User: The target is an ABM domain-containing protein, possibly just one domain of it, and my starting design is a 64-residue minibinder.

Target: MILEVAVLDVIAGRTPQFEINFNMAKKLISSIEGFADLQLQRCLEQPNRYILLVNWDTLESHTTGFRQSAVYQEWKKLLHEFYNPFPVVQHYELINEA

Starting design: NNLTVPEANAIATILMARIRELRARLARRRARGLGPEDPISREIQGEIDELDAIMDPLLEVLGV

Predicted complex (target, then binder):
């Protein structure tokens, strides 16, 4: 299990439409082989900032399976216009939990 | 690709701002009845398509 993490900075004034578009986008990414679950969380201190957390079976499920799919092209069309600046994606493995 | 993550981020952010501007121009033209067959609207869409293609390698660097 691999955690995809992206901090998303959404253009001021566009957060309601971003959240509407995200509801459509989550259905797209959830269809990908190796997708496990996701959370979109909004930062309380910075209301235009979110964190996207996606669990994948493997790193390649995200970096190859999803990102090289036709589904990813629709994901881009729904979400990328909202970002300023663009996010940087990193992947994490679980070391400990309580 | 010889771009750093901060360089790719800065360039992708600028390109998307331009794409948003061009999309707004197309939307205003569409509201005036000028559709995809209009020569100027086609040129604008062509510029969007070129910028999207430049974006692709930047998105690879960013992992987005």
């Amino acid at each position: 299990m691999i955690l995809e993490v992206a901090v998303l900075d959404v253009i001021a004034g566009r957060t309601p439409q971003f959240e509407i578009n995200f509801n459509m986008a989550k259905k797209l990414i959830s269809s990908i082989e190796g997708f496990a679950d996701l959370q979109l969380q909004r930062c309380l201190e910075q209301p235009n900032r979110y964190i996207l957390l996606v669990n994948w079976d493997t790193l390649e499920s995200h970096t190859t399976g999803f990102r090289q799919s036709a589904v990813y092209q629709e994901w881009k069309k729904l979400l990328h216009e909202f970002y300023n600046p663009f996010p940087v994606v990193q992947h994490y493995e679980l070391i400990n939990e309580a | 690709n010889n771009l750093t993550v901060p360089e790719a981020n800065a360039i992708a952010t600028i390109l998307m701002a331009r794409i948003r501007e061009l999309r707004a121009r197309l939307a205003r033209r569409r509201a005036r009845g000028l559709g995809p067959e209009d020569p100027i609207s086609r040129e604008i869409q062509g510029e969007i398509d070129e910028l999207d293609a430049i974006m692709d390698p930047l998105l690879e660097v960013l992992g987005v």

Where do they meet?

Expert: The binder's two helices and tail cover a site built from target helices, strands and a loop that includes Phe86. Nonpolar surface there lies alongside the target's charged Arg67, Lys76 and Glu81. All structures and binding changes here are computed by a model, not measured.

User: Verdict on the first round, L15T+L59E?

Expert: Beneficial, by prediction, so this becomes the current lead. Like the leucine, binder Glu59 rests against target His80 and Phe86 and hydrogen-bonds through its backbone to Arg67. It adds a salt bridge to target Lys76 and a hydrogen bond to His80. Binder position 15 has no stable target contact either way, so Glu59 is the likelier contributor, though the mutations came together.

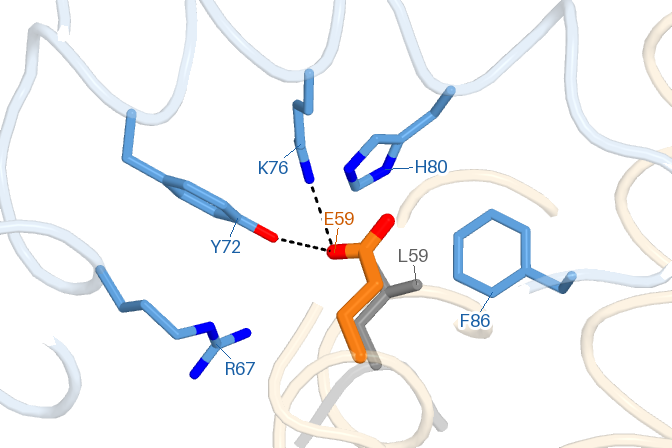
L59E, with the old side chain gray, the new one orange, and target Arg67, Lys76, His80 and Phe86 blue. Here and below, any dashes link polar atoms that lie close in one sampled model; the text follows the consensus of the predictions, so the two can differ.

User: Does R23I+E59S cost us anything in binding?

Expert: Yes, predicted binding falls, and the lead stays. Isoleucine gives up binder Arg23's salt bridge to target Glu81, while the short Ser59 keeps only its backbone bond to target Arg67. Either lost charge pair could matter.

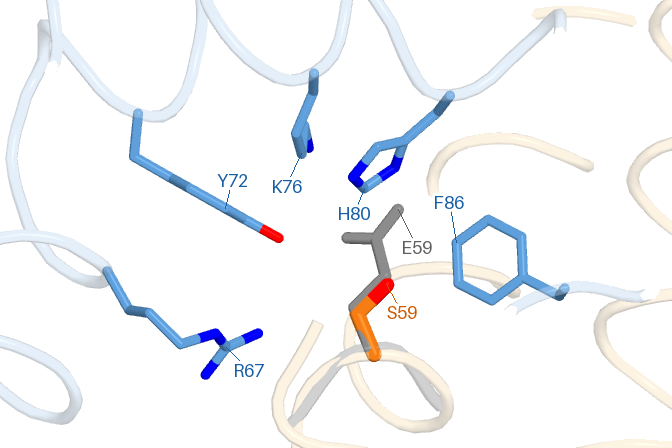
E59S beside target Arg67, Lys76, His80 and Phe86.

User: After A12G+R20K, does the binder bind more or less avidly?

Expert: Far less avidly, the model suggests, and it finds no reliable placement. In the lead, binder Ala12 touches target Phe86, while Arg20 meets target Ile11 and hydrogen-bonds to the backbone of Glu81 and Tyr83. Glycine may loosen the helix, and lysine lacks arginine's branched array of hydrogen-bond donors.

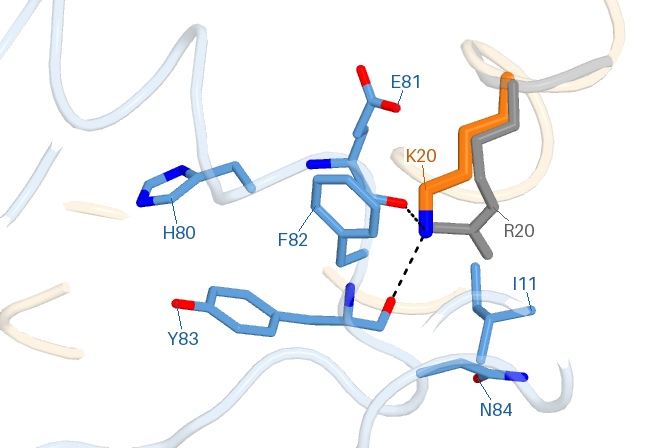
R20K beside target Ile11, Glu81 and Tyr83.

User: Is binding enhanced by E59D+E60D?

Expert: No, it is predicted to be greatly diminished. Binder Asp60 gains a salt bridge to target Arg67. Asp59 still pairs with target Lys76 but loses His80 and Phe86, and binder Val64 stops packing against those rings too. Charge without enough reach may be insufficient at position 59.

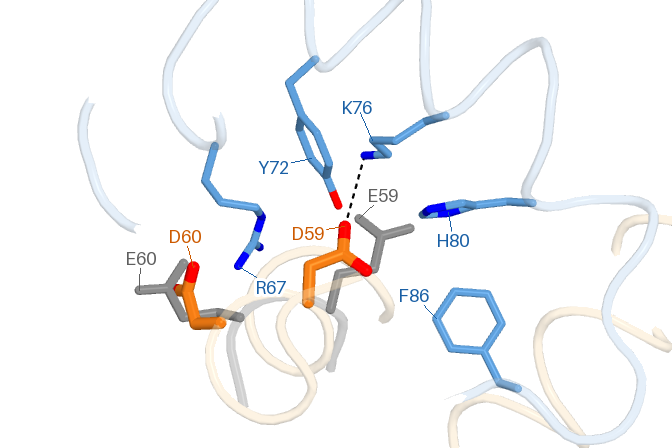
E59D+E60D beside target Arg67, Lys76, His80 and Phe86.

User: I only have budget for variants that improve binding. Does L62M+V64I qualify?

Expert: It doesn't; computed binding drops sharply. Binder Met62 preserves leucine's contact with target Phe86 and its backbone pairing with Val89. Ile64 keeps most of valine's contacts but loses target His80. That small difference doesn't readily explain so large a drop.

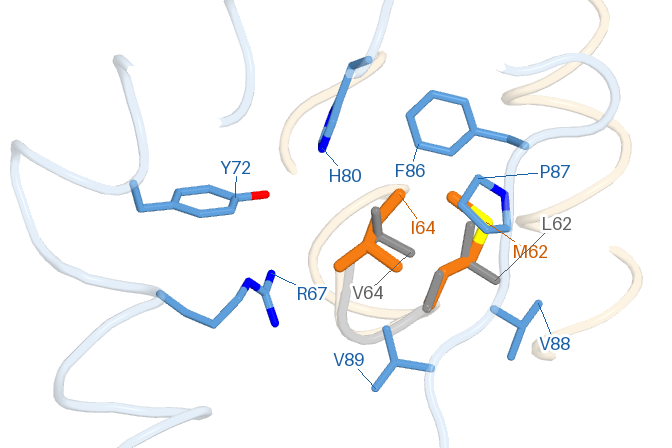
L62M+V64I beside target His80, Phe86, Pro87 and Val89.

User: Is E60Q+L62A likely to strengthen binding?

Expert: No, it is expected to weaken it. Binder Gln60 gains packing and hydrogen bonds with target Arg67, but Ala62 loses leucine's hold on target Phe86 and the backbone bond to Val89. Binder Val5 and Asn9 also come away from target Val88. The new contacts apparently cannot make up for these losses.

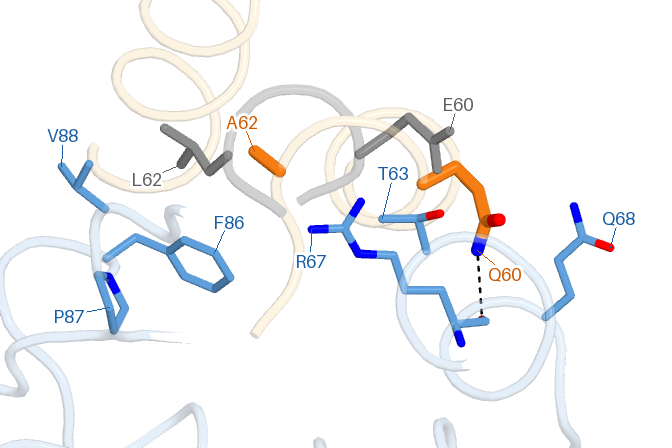
E60Q+L62A beside target Arg67, Phe86, Pro87 and Val88.

User: Verdict on E59Q?

Expert: Strongly detrimental in the model. Binder Gln59 still hydrogen-bonds to target His80 and touches Phe86, but the Lys76 salt bridge and the packing against His80 disappear. Glutamine is nearly glutamate's size, so this single mutation suggests that the negative charge matters.

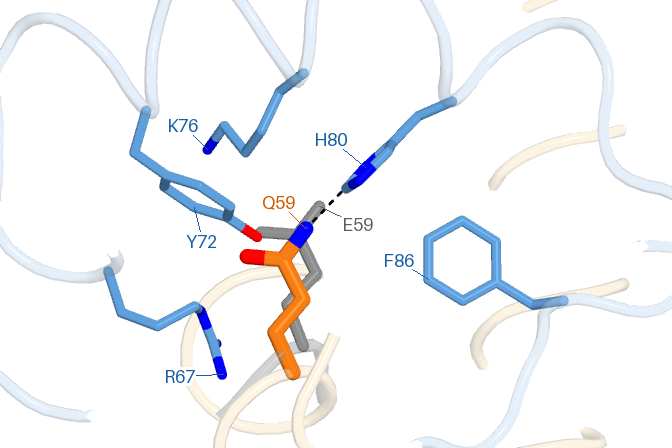
E59Q beside target Lys76, His80 and Phe86.

User: Does L62M+G63W cost us anything?

Expert: Yes, a great deal of predicted binding. Binder Gly63 only grazes the target, whereas Trp63 lies against target Thr63, Val89 and His91, and Met62 retains leucine's contacts. The contacts don't explain the loss. The tail may need glycine's flexibility, or methionine may fit poorly, as it also appeared in round five.

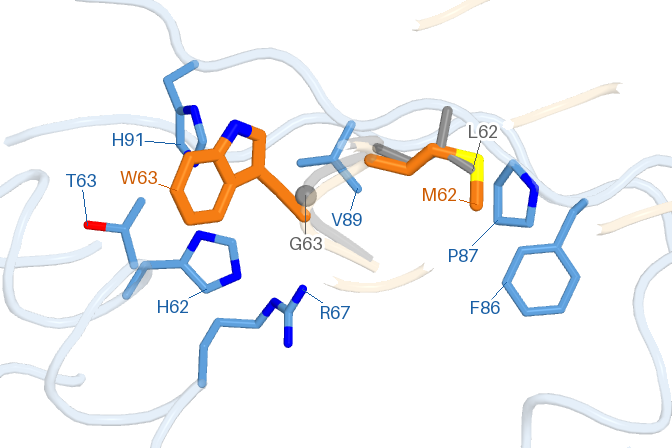
L62M+G63W beside target Thr63, Phe86, Val89 and His91.

User: After E59N, is binding more or less avid?

Expert: Less avid, by prediction. Short, neutral Asn59 keeps the backbone bond to target Arg67 but loses Lys76, His80 and Phe86. This again points to glutamate's charge and reach, though the contacts don't explain why asparagine suffers less than glutamine.

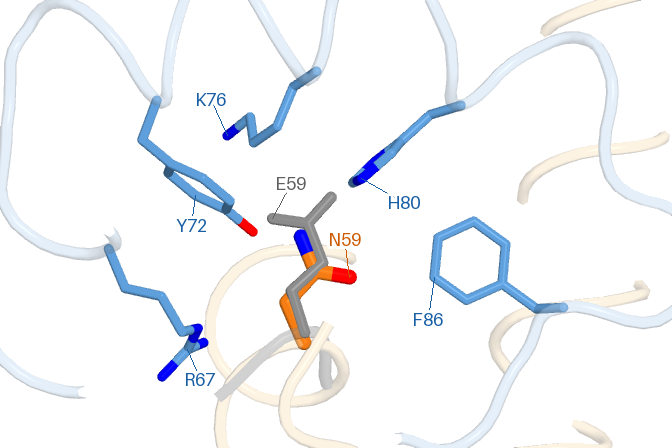
E59N beside target Arg67, Lys76, His80 and Phe86.

User: Is binding enhanced by R20W?

Expert: No, modelled binding is greatly diminished, with no dependable bound structure. Tryptophan's rigid ring probably cannot reproduce binder Arg20's hydrogen bonds to the target backbone at Glu81 and Tyr83.

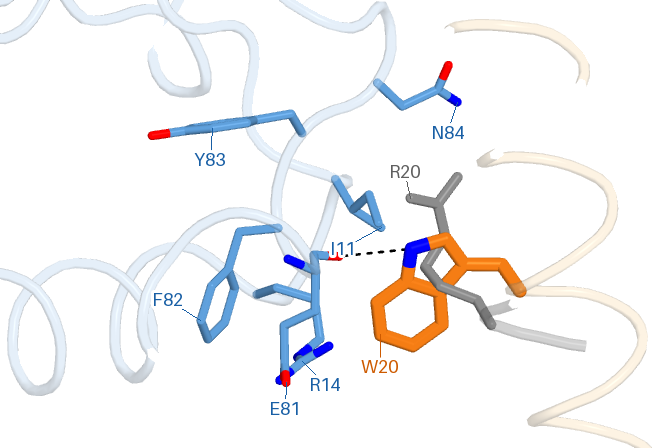
R20W beside target Ile11, Arg14, Glu81 and Tyr83.

User: Does L62K earn a place in my budget?

Expert: It doesn't; predicted binding falls steeply, and the binder's placement becomes uncertain. Binder Leu62 normally sits against target Phe86, and burying a charged amine in that nonpolar spot would probably be costly.

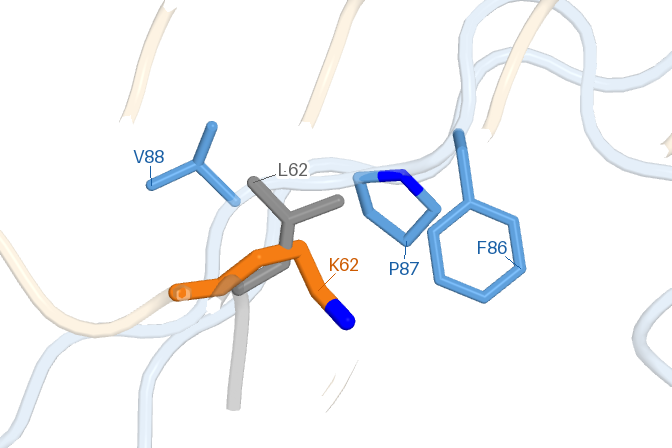
L62K beside target Phe86, Pro87 and Val88.

User: Is E60D+V64Y likely to strengthen binding?

Expert: Yes, the model expects so, and both mutations join L15T+L59E in the current lead. Binder Tyr64 keeps valine's packing against target His80, Phe86, Pro87 and Val89 and extends to Leu8, Trp75 and Tyr83, hydrogen-bonding to the last. Its ring seems to fill a largely aromatic pocket that valine only partly occupies. Binder Asp60 also forms a salt bridge with target Arg67, which Glu60 merely brushed. This round alone cannot divide the credit.

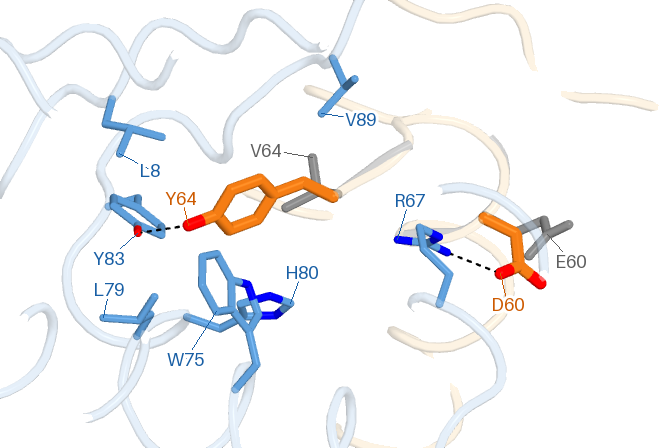
E60D+V64Y beside target Leu8, Arg67, Trp75, His80 and Tyr83.

User: Verdict on G63I+Y64R?

Expert: Severely detrimental, as computed. Binder Ile63 gains contact with target Arg67 and Val89, but Arg64 abandons tyrosine's pocket and only skims target Thr63 and His91. Binder Glu59 loses target His80 as well. The pocket probably disfavors a charge, though replacing glycine may also reshape the tail.

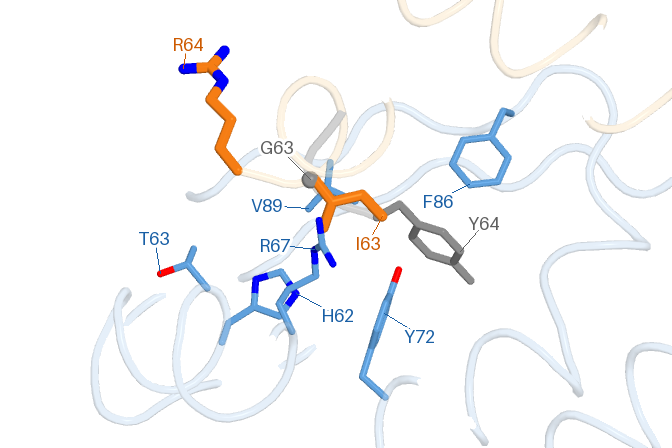
G63I+Y64R, with the old binder laid onto the new pose, beside target Thr63, Arg67, Phe86 and Val89.

User: Does R20Y+E59T cost us any binding?

Expert: Yes, a loss is predicted. Binder Tyr20 leans on target Arg14 and Glu81, but lacks arginine's Ile11 contact and its bonds to the target backbone. Thr59 retains target Arg67 and Phe86 while losing Tyr72, Lys76 and His80. Both mutations remove polar links, so either could be responsible.

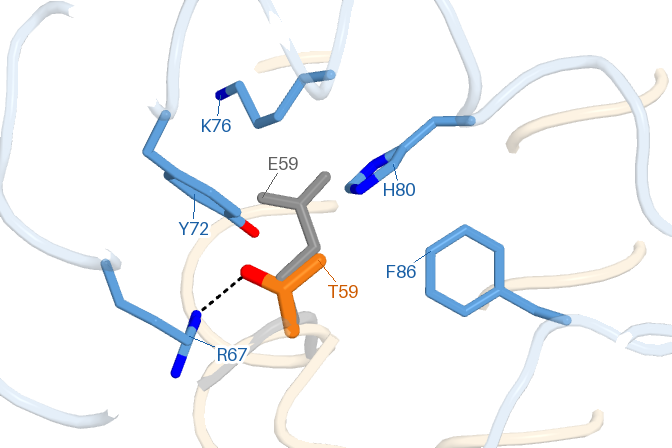
E59T beside target Arg67, Tyr72, Lys76, His80 and Phe86.

User: After T13E+G63D, does the binder hold on more or less avidly?

Expert: Much less avidly in the prediction, which settles on no trustworthy arrangement. Binder Thr13 normally touches target Pro85 and hydrogen-bonds to the backbone of Phe86. Glutamate is longer and lacks that hydroxyl, while Asp63 adds charge and restricts the tail. Both are plausible causes.

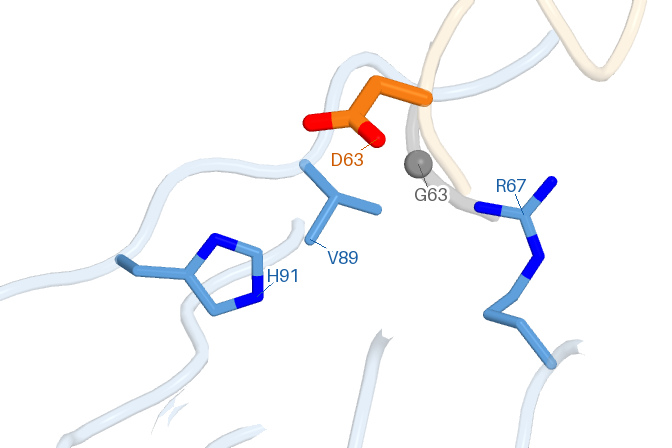
G63D beside target Arg67, Val89 and His91.

User: Is binding enhanced by N9Q?

Expert: Yes, predicted binding is enhanced, and N9Q enters the current lead. Binder Gln9 keeps asparagine's hydrogen bond to the target's Phe86 backbone and its contact with Val88, and now reaches Pro85. The extra methylene seems to add packing without sacrificing the amide's bond.

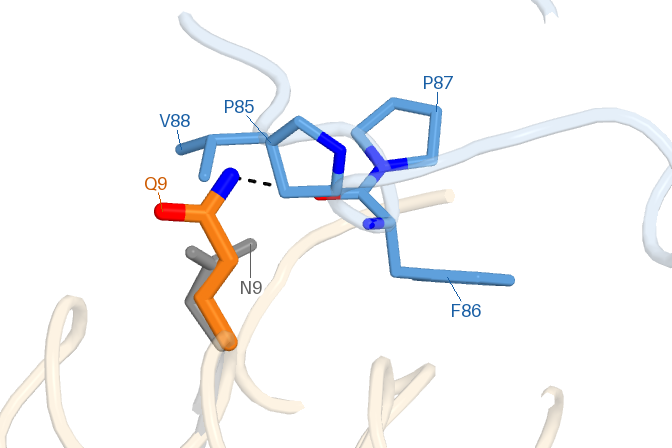
N9Q beside target Pro85, Phe86 and Val88.

User: Does E59K+D60A qualify for my budget?

Expert: It doesn't; modelled binding goes far down. Binder Lys59 still meets target His80 and Phe86 but puts a positive charge next to Lys76, and Ala60 drops the salt bridge to target Arg67. Binder Tyr64 also loses target Leu8 and Trp75. Repulsion and a less well seated tail may both contribute.

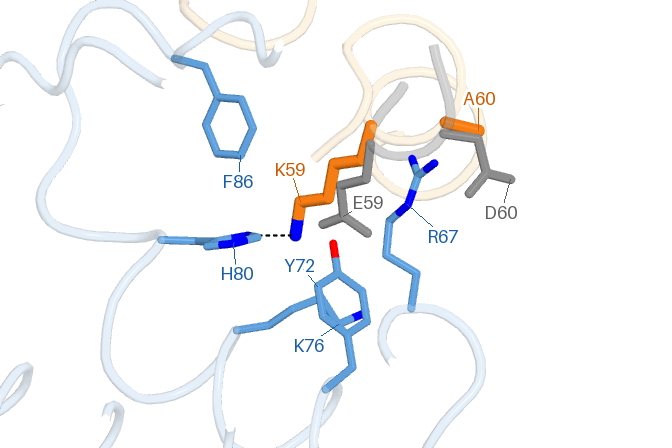
E59K+D60A beside target Arg67, Lys76, His80 and Phe86.

User: Is A12T+E59R likely to strengthen binding?

Expert: No, weaker binding is expected. Binder Thr12 touches target Phe86 as alanine did. Arg59 keeps target His80 and Phe86 but replaces the attraction to Lys76 with a like charge. A new salt bridge from binder Asp52 to that lysine may soften the penalty.

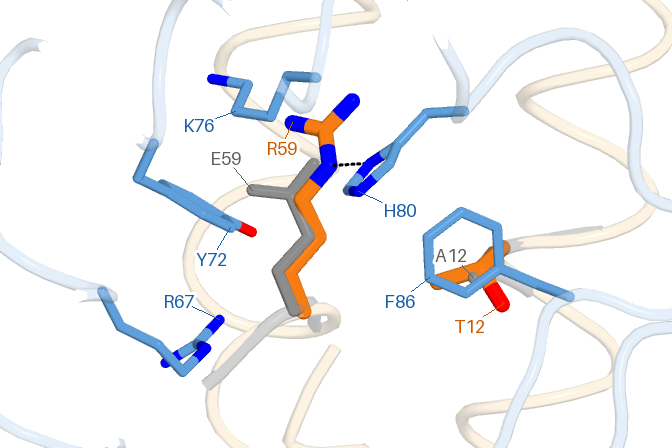
A12T+E59R beside target Lys76, His80 and Phe86.

User: Verdict on D60E?

Expert: About neutral, by prediction, so the lead keeps Asp60. Binder Glu60 gives up the salt bridge and scarcely reaches target Arg67, with little consequence. That suggests Tyr64 supplied most of the gain in round twelve.

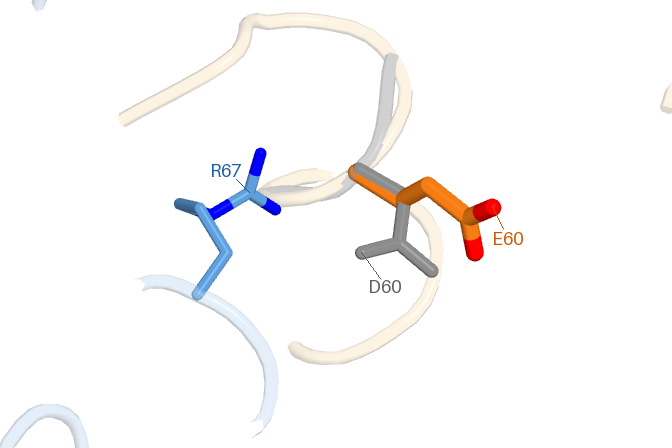
D60E beside target Arg67.

User: Which design comes out best overall?

Expert: The one carrying N9Q+L15T+L59E+E60D+V64Y. Its predicted binding is far better than the starting design's, and its interface is modelled with confidence.

Final design: NNLTVPEAQAIATITMARIRELRARLARRRARGLGPEDPISREIQGEIDELDAIMDPLEDVLGY

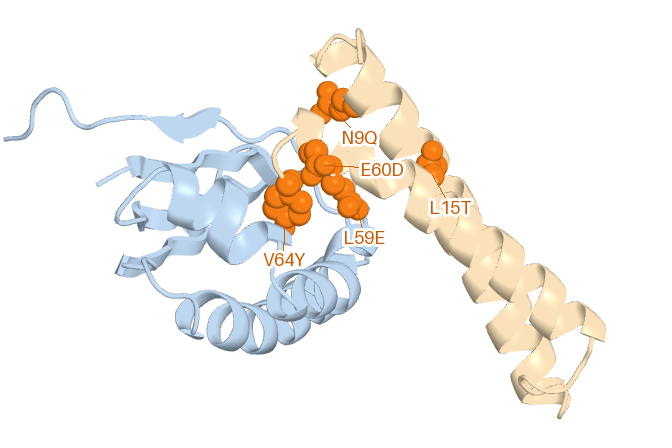
The final complex, with the target pale blue, the binder pale orange and the side chains that differ from the start as orange spheres.

User: What does this target want from a binder?

Expert: The predictions favor nonpolar packing around target Phe86, supplied by binder Ala12, Met16, Met55 and Leu62, although the two methionines were never varied. They favor tyrosine at binder position 64, reaching target Leu8, Trp75 and Tyr83, and glutamate at 59, with the charge for target Lys76 and the length for His80.

On the binder's first helix, they favor side chains that hydrogen-bond to the target's backbone: Gln9, Thr13 and Arg20. Binder Arg23 and Asp56 add salt bridges to target Glu81 and Lys76, and either acid serves at binder position 60.

The predictions argue against neutral, shortened or positive replacements for binder Glu59, a charge at 62, and an aromatic ring at 20. On the less certain evidence of paired mutations, they also favor keeping Leu62 and Gly63 and avoiding arginine at 64. Extra contacts made while those interface positions are disturbed bring no predicted gain.